# Nanobody edits against a nuclear transport factor 2 family protein

Target, a nuclear transport factor 2 family protein from Gammaproteobacteria: MLHEEFREITRSGMLVDRAETIEALSTEVVSPIIYSGEFRLIIVRNNFAILHYRTFDPDGSNATLRSSCWEMSGNGQWQLVFHQGTPESKRG

Starting nanobody (VHH): EVQLVESGGGLVQAGGFLRLSCELRGSISNYSVMAWFRQAPGKEREFVAGMMPGGATIEFVKGRFTISRDNAKSTVYLQMSSLKPEDTAIYFCARARGILLFLSSGGYDYWGRGTQVTVSS

The two are predicted to dock like this:
């Protein structure tokens, strides 16, 4: 679930809090298809993880590099602490 | 309606292998996040492996468990090798619409009933 202090920085540079994220996730809208890949997971001391990945639309547009931070709670459940998306730069 | 049906669990000796199957029934697109979770006695469900839209995978049991998919059979698999007693758990197949919360069981809106895996020493 979302950590109680969850924050996100959107690809447009806006800071979004836990309540705003829950509201956005609870809205029933037909979700667009988004592809993902290039996952790299770093687990630090068994209780914190940093996940890097790339998302893009099926036609290859709107490529976004993403990072998320996860913390393992005392009951062994991962909670999302932070997420950030950055538009991908076109560097060869 | 959407239904996930797991099979392939059972009793196996340590060092053995099993392949779990999750049949996807109903309108589940290839663009869903599919994952395996497991729940040992007295513990919460924990993420084991996931397959993302586009086919990328994440596997927490490095070198021993592999997730795969056969779209023609609408089936997701968990290939388990070098099994250890600590792998004993009920294994669940799950589906989510998005990737944001994929490590958390709360990010999944459809769950199978689970299949028991028991690894004896």
């Amino acid at each position: 679930m979302l950590h109680e202090e969850f924050r996100e920085i959107t690809r447009s540079g806006m800071l979004v809090d836990r309540a705003e994220t829950i509201e956005a996730l609870s809205t029933e809208v037909v979700s667009p298809i988004i592809y993902s890949g290039e996952f790299r997971l770093i687990i630090v001391r068994n209780n914190f993880a940093i996940l890097h990945y790339r998302t893009f639309d099926p036609d290859g547009s709107n490529a976004t590099l993403r990072s998320s931070c996860w913390e393992m709670s005392g009951n062994g459940q991962w909670q999302l602490v932070f997420h950030q998306g950055t538009p991908e730069s076109k560097r060869g | 309606e959407v239904q996930l049906v797991e099979s392939g669990g059972g009793l196996v000796q340590a060092g053995g292998f099993l392949r779990l199957s999750c049949e996807l029934r109903g309108s589940i697109s290839n663009y869903s996040v599919m994952a395996w979770f497991r729940q040992a006695p007295g513990k919460e469900r924990e993420f084991v492996a996931g397959m993302m839209p586009g086919g990328a995978t994440i596997e927490f049991v490095k070198g021993r468990f592999t997730i795969s998919r056969d779209n023609a059979k609408s089936t997701v698999y968990l290939q388990m090798s070098s099994l250890k007693p600590e792998d004993t758990a009920i294994y669940f197949c799950a589906r989510a619409r998005g990737i944001l919360l994929f490590l958390s069981s709360g990010g999944y809106d459809y769950w199978g009933r689970g299949t028991q895996v028991t690894v004896s020493s």

Residues are numbered sequentially along each chain, without an antibody numbering scheme. All structures and binding outcomes here were computed, and none was measured.

## The site

The nanobody sat against a largely hydrophobic set of side chains on the target's strands. Its CDR3 presented a nonpolar run, Ile99 through Leu103, to target Leu51, Tyr53, Trp70, Trp78, Leu80 and His83, and to Leu2 near the target's N terminus.

In CDR2, Met52, Ala56 and Ile58 gathered around target Phe39, while Pro53 met target Tyr35 and Ser36. CDR1 lay beside target Ile33 and Tyr35. The framework also took part, with Phe60 against target Leu41 and Glu44 against target Asn75 and Gln77.

## The CDR3 run and the target's Ile33–Ser36 stretch

The first variant changed binder Tyr31 to Leu and Leu101 to Phe. Tyr31 had rested on target Ile33 and Tyr35, and Leu101 on target Leu2 and Leu80. The pair was predicted to be very harmful, and the starting design remained the running best. The variant could not be placed reliably on the target, so its contacts were unknown. Losing a ring in CDR1 or adding one in CDR3 could each have spoiled the fit.

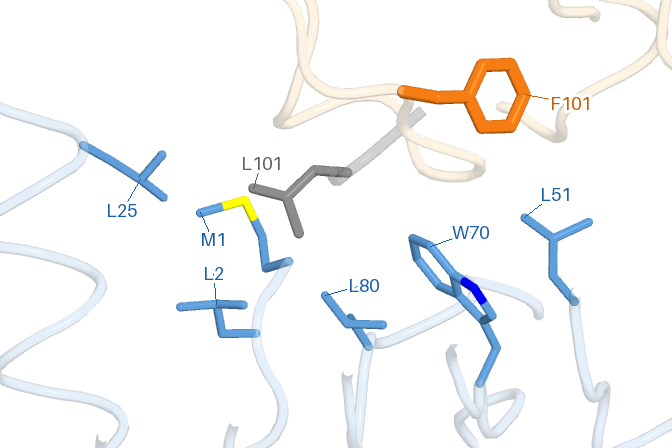
Binder Leu101 to Phe, overlaid on the earlier pose near target Leu2, Trp70 and Leu80, with the old side chain gray, the new one orange and target residues blue. Throughout, dashed lines are the polar contacts of just the one model drawn; the text goes by what most predictions agree on, which may be fewer bonds.

Binder Phe102, which leaned on target Leu51, was next changed to Met. Predicted affinity rose, and this variant became the running best. Met102 kept target Leu51 and also reached Phe39. Elsewhere, binder Ile58 gained contact with target Leu51, while binder Pro53 lost its backbone hydrogen bond to target Ser36. Methionine is hydrophobic but slimmer and more flexible than phenylalanine, which may have let it settle between the target's side chains.

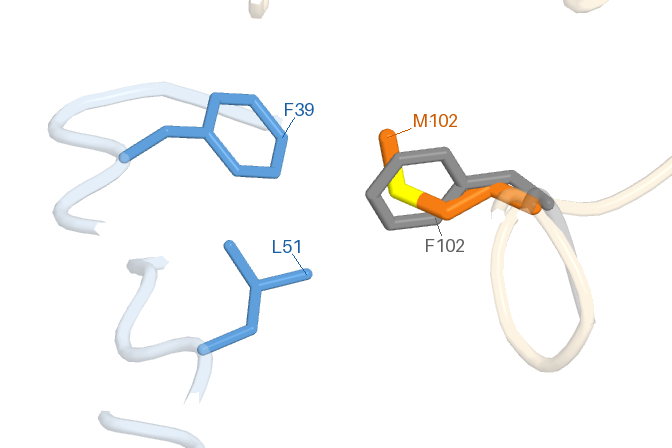
Binder Phe102 to Met, with target Phe39 and Leu51.

With Met102 carried forward, a variant combined binder Tyr31 to Leu with Pro53 to Phe. Tyr31 still lay against target Ile33 and Tyr35, and Pro53 only grazed target Ile34, Tyr35 and Ser36. The result was expected to be a much weaker binder than the running best. No dependable model of the complex emerged. Leu31 had now appeared in two poor variants, which cast suspicion on it, but it was never tested alone.

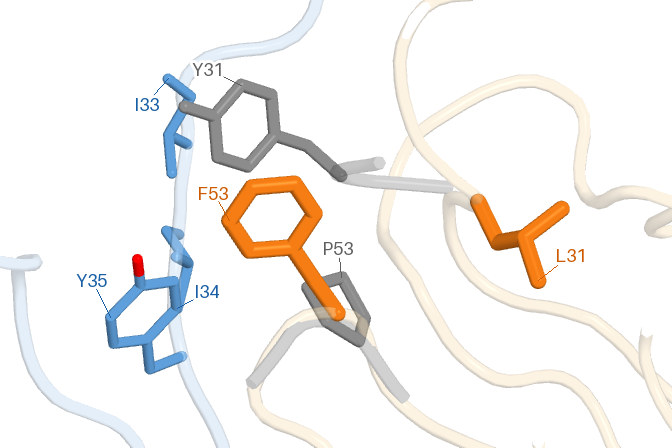
Binder Pro53 to Phe and Tyr31 to Leu, overlaid on the earlier pose beside target Ile33, Ile34 and Tyr35.

A single edit, binder Leu101 to Tyr, replaced a side chain nestled among target Met1, Leu2 and Leu80. Predicted affinity fell sharply. The tyrosine kept target Leu2 and Leu80 but exchanged Met1 for Leu25, and neighbouring binder Met102 lost target Phe39. The longer, rigid side chain may have shifted CDR3, and its hydroxyl was probably ill suited to a patch of leucines.

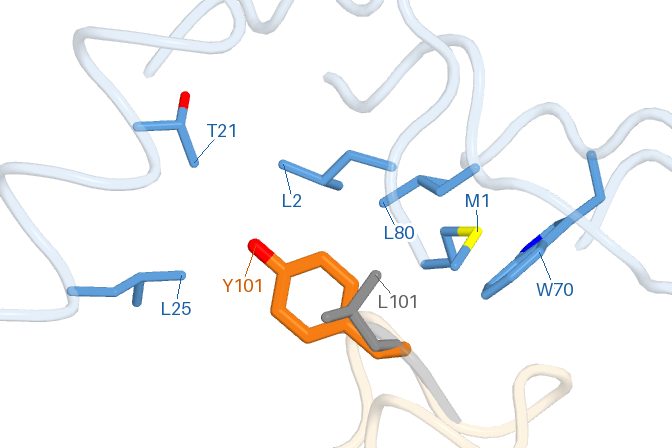
Binder Leu101 to Tyr, among target Met1, Leu2, Leu25 and Leu80.

Two acidic residues entered together through binder Tyr31 to Glu and Gly107 to Asp. The tyrosine had covered target Ile33 and Tyr35, while the glycine had just brushed target Met1. These edits were predicted to be strongly harmful, and the binding arrangement became uncertain. Carboxylates are costly to strip of water beside nonpolar groups, which might have counted against either edit.

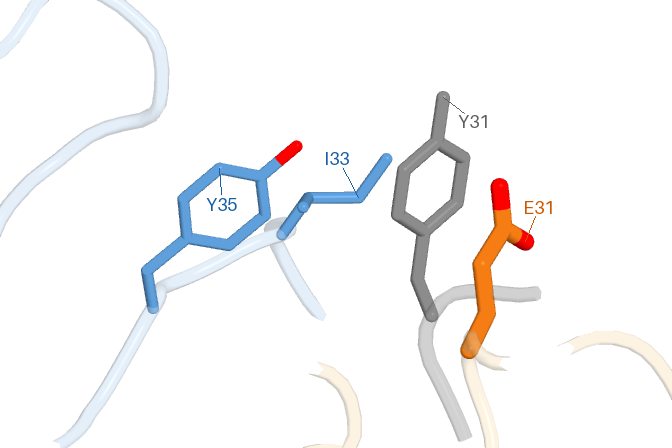
Binder Tyr31 to Glu, with target Ile33 and Tyr35.

## Around target Phe39 and Leu80

In the binder's CDR2, Met52 to Phe was paired with Pro53 to Val. Met52 had touched target Phe39, and Pro53 had made only glancing contact with target Ile34 through Ser36. This variant was expected to be a much stronger binder and became the running best, carrying Phe52 and Val53 forward alongside Met102.

Phe52 stayed on target Phe39, and Val53 made fuller contact with target Tyr35. Binder Ser32 gained a hydrogen bond to the backbone of target Ile34. Binder Arg97 formed one to the backbone of target Ser31 and also met target Ile33, which binder Tyr31 no longer did. An aromatic pairing and release from proline's backbone restriction may both have helped reseat the loops, but their shares could not be separated.

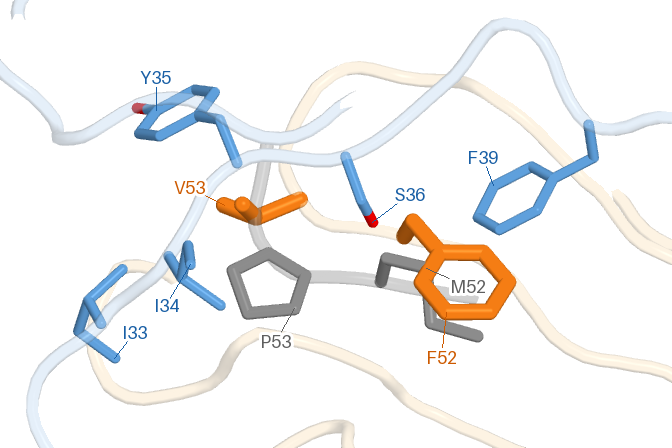
Binder Pro53 to Val and Met52 to Phe, with target Ile33 through Ser36 and Phe39.

Binder Ala56 to Leu and Ser105 to Leu enlarged two small residues. Ala56 had sat against target Phe39, and Ser105 had skimmed target Gln77. Predicted affinity dropped steeply, leaving no trustworthy placement to inspect. Crowding beside target Phe39 was one plausible cause, and the loss of a small polar residue in CDR3 was another.

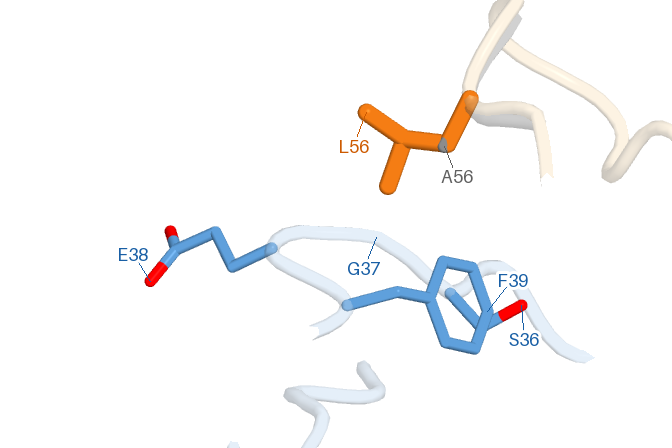
Binder Ala56 to Leu, overlaid on the earlier pose beside target Ser36, Gly37, Glu38 and Phe39.

Another variant returned binder Phe52 to Met and changed Leu101 to Asn. Phe52 had contacted target Phe39, and Leu101 target Met1, Leu2 and Leu80. The combination was predicted to be harmful. Met52 still reached target Phe39. Asn101 touched target Met1 and hydrogen-bonded to its backbone but gave up Leu2 and Leu80, and binder Met102 lost target Tyr53. The new hydrogen bond apparently did not repay the lost nonpolar contact, although removing the ring at binder position 52 may also have mattered.

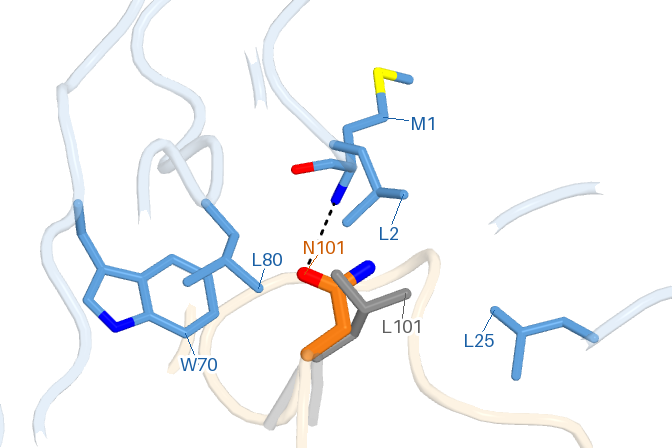
Binder Leu101 to Asn, near target Met1, Leu2 and Leu80.

Binder Phe52 to Trp, made alone, enlarged the ring that faced target Phe39. The variant was expected to be a far weaker binder than the running best. Trp52 retained target Phe39 and added Ser36, but binder Ile99 came away from target Tyr53. With methionine and phenylalanine both accommodated here, the indole may have been too large to fit without disturbing CDR3.

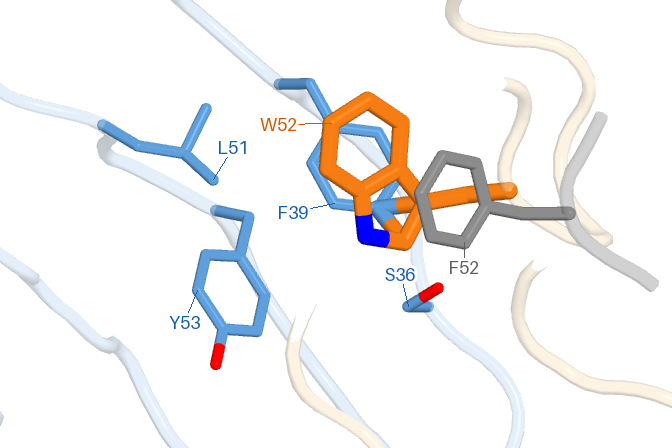
Binder Phe52 to Trp, with target Ser36, Phe39, Leu51 and Tyr53.

Within CDR3, Leu101 to Ile was combined with Ser104 to Pro. The leucine had engaged target Met1, Leu2 and Leu80, while the serine lay at the fringe of target Met1, Trp70, Gln77 and Trp78. A large fall in predicted affinity followed, and the nanobody's position on the target was unresolved. Isoleucine branches close to the backbone, and proline restricts the backbone and removes its amide hydrogen, so either could have distorted the loop.

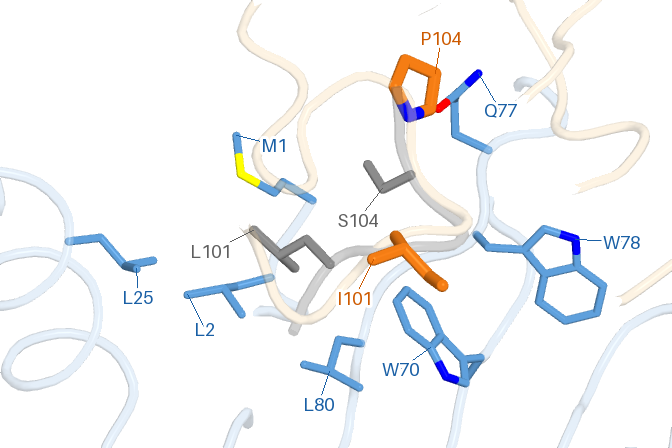
Binder Leu101 to Ile and Ser104 to Pro, overlaid on the earlier pose near target Met1, Leu2, Trp70, Trp78 and Leu80.

Binder Ile58 to Trp altered a CDR2 residue that bridged target Phe39 and Leu51. The edit was predicted to be very harmful. Trp58 kept target Phe39 but traded Leu51 for Leu41. Binder Phe52, Phe60 and Ile99 picked up target Ser36, Ile43 and Arg66, respectively, while binder Arg97 lost target Ser31 and Ile33, including its hydrogen bond. Such scattered changes suggested that the bulky ring had shifted the whole nanobody, at a cost the added contacts did not cover.

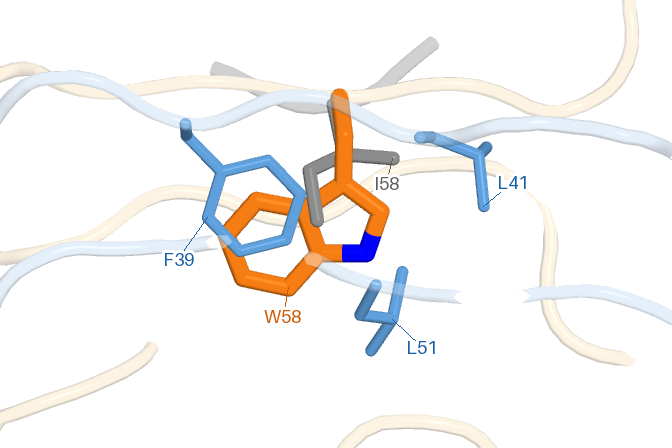
Binder Ile58 to Trp, with target Phe39, Leu41 and Leu51.

## The target's N terminus and Trp70

Binder Leu101 to Ile was also tried with Leu103 to Arg. Leu101 had adjoined target Met1, Leu2 and Leu80, and Leu103 had rested on target Trp70. This variant was expected to be a much weaker binder, and it yielded no reliable bound structure. Burying a charge within the hydrophobic CDR3 run was a plausible penalty, but the isoleucine could not be excluded as a cause.

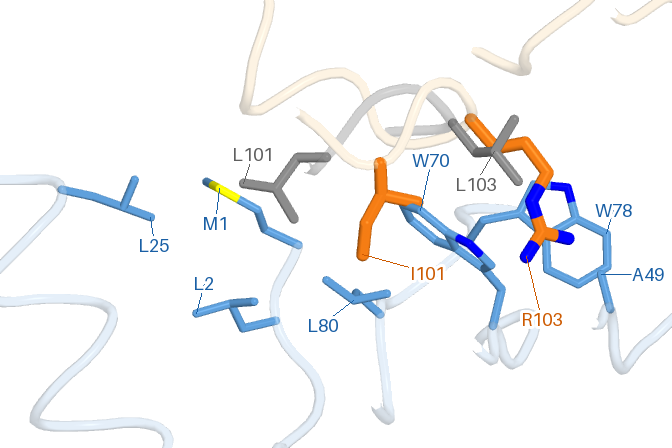
Binder Leu101 to Ile and Leu103 to Arg, overlaid on the earlier pose near target Leu2, Trp70, Trp78 and Leu80.

The next variant changed binder Val53 to Ile and Leu101 to Arg. Val53 had touched target Tyr35, and Leu101 the cluster of target Met1, Leu2 and Leu80. Predicted affinity fell. Ile53 preserved the contact with target Tyr35, whereas Arg101 lay along target Leu2 and Leu25 and let go of Met1 and Leu80. A charged group in these nonpolar surroundings seemed the likelier cause, though neither edit was isolated.

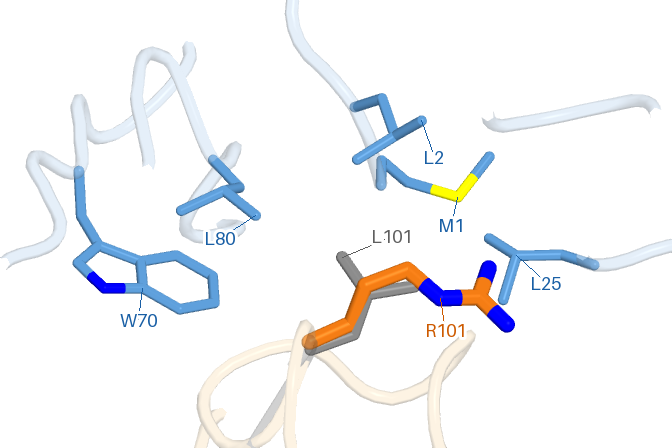
Binder Leu101 to Arg, with target Met1, Leu2, Leu25, Trp70 and Leu80.

## The margins of the interface

Binder Asn30 to Ser and Ser104 to Pro changed two lightly engaged residues. Asn30 had brushed target Ile33, and Ser104 had bordered target Met1, Trp70, Gln77 and Trp78. Together they were predicted to be severely harmful, and the complex could not be modelled with confidence. Those faint contacts did not explain so large an effect. Both variants containing Pro104 fared badly, which hinted at a backbone requirement in CDR3.

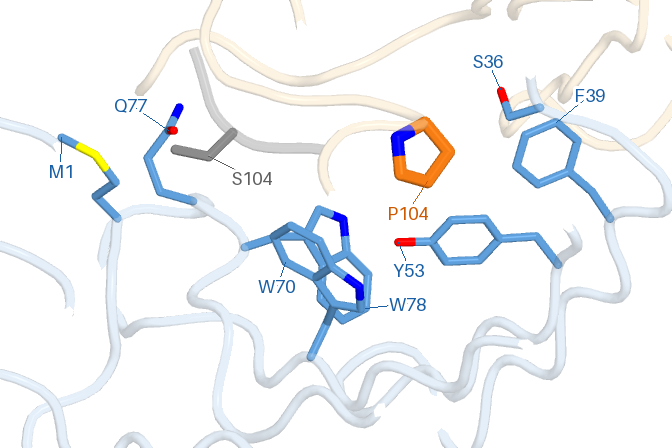
Binder Ser104 to Pro, overlaid on the earlier pose near target Met1, Trp70, Gln77 and Trp78.

Binder Gly98 to Arg and Ser104 to Arg placed long, positive side chains at both ends of the CDR3 run. Gly98 had made marginal contact with target Ser31, as had Ser104 with target Met1, Trp70, Gln77 and Trp78. Predicted affinity fell far below that of the running best, and no clear binding geometry remained. There may have been too little room for arginine, or the loop may have depended on glycine's flexibility.

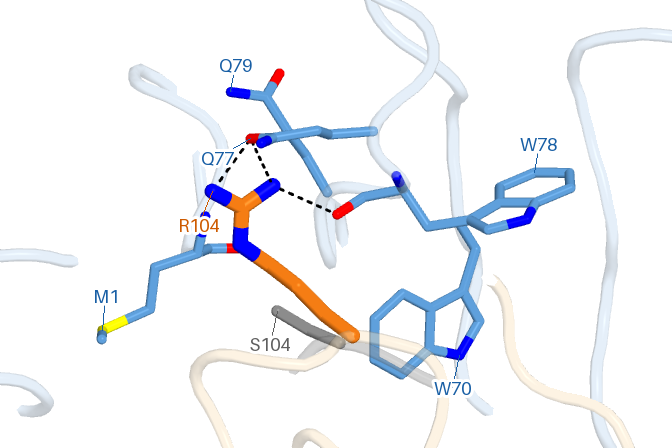
Binder Ser104 to Arg, with target Met1, Trp70, Gln77, Trp78 and Gln79.

Binder Ala56 to Gly removed a methyl group that had touched target Phe39. The edit was predicted to be harmless but brought no clear gain, so the running best kept alanine. The contact with target Phe39 disappeared, while binder Gly56 and Val53 each formed a backbone hydrogen bond with the backbone of target Ser36. Closer backbone pairing probably offset the lost nonpolar contact.

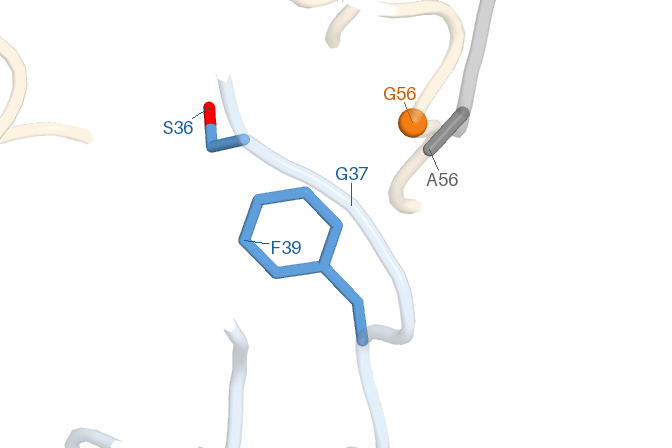
Binder Ala56 to Gly, with target Ser36, Gly37 and Phe39.

## The whole interface

The best design overall carried Met52 to Phe, Pro53 to Val and Phe102 to Met, and was expected to be a much stronger binder than the starting nanobody.

Its sequence: EVQLVESGGGLVQAGGFLRLSCELRGSISNYSVMAWFRQAPGKEREFVAGMFVGGATIEFVKGRFTISRDNAKSTVYLQMSSLKPEDTAIYFCARARGILLMLSSGGYDYWGRGTQVTVSS

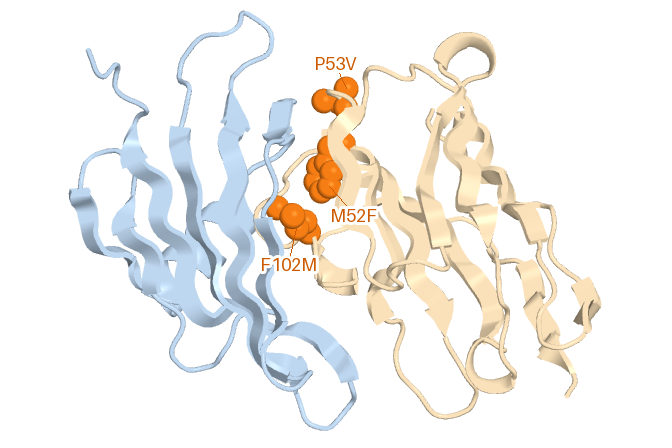
The final complex, with the target pale blue, the binder pale orange and side chains that differ from the start as orange spheres.

The predictions favored a hydrophobic, nonaromatic run in CDR3. Binder Ile99 met target Ile34 and Tyr53, Leu100 met target Leu80 and His83, and Leu103 met target Trp70. At binder position 102, flexible methionine was preferred to phenylalanine and reached target Phe39, Leu51 and Tyr53. Leucine remained the choice at binder position 101, against target Met1, Leu2 and Leu80. Every variant replacing it lost predicted affinity, although only tyrosine was tested alone.

Around target Phe39, the predictions favored closely matched sizes in the binder: Phe52 together with Val53 on nearby target Tyr35, isoleucine at 58, and alanine or glycine at 56. Binder Ser32 and Arg97 supplied hydrogen bonds to the target's loop backbone at Ile34 and Ser31. In the framework, Phe60 covered target Leu41 and Trp78, and Glu44 lay against target Asn75 and Gln77.

The clearest things to avoid in the binder, by these predictions, were tryptophan at 52 or 58 and tyrosine at 101. Paired edits argued less firmly against replacing Tyr31, enlarging Ala56, putting proline at 104, or adding charge in or beside the hydrophobic CDR3 run.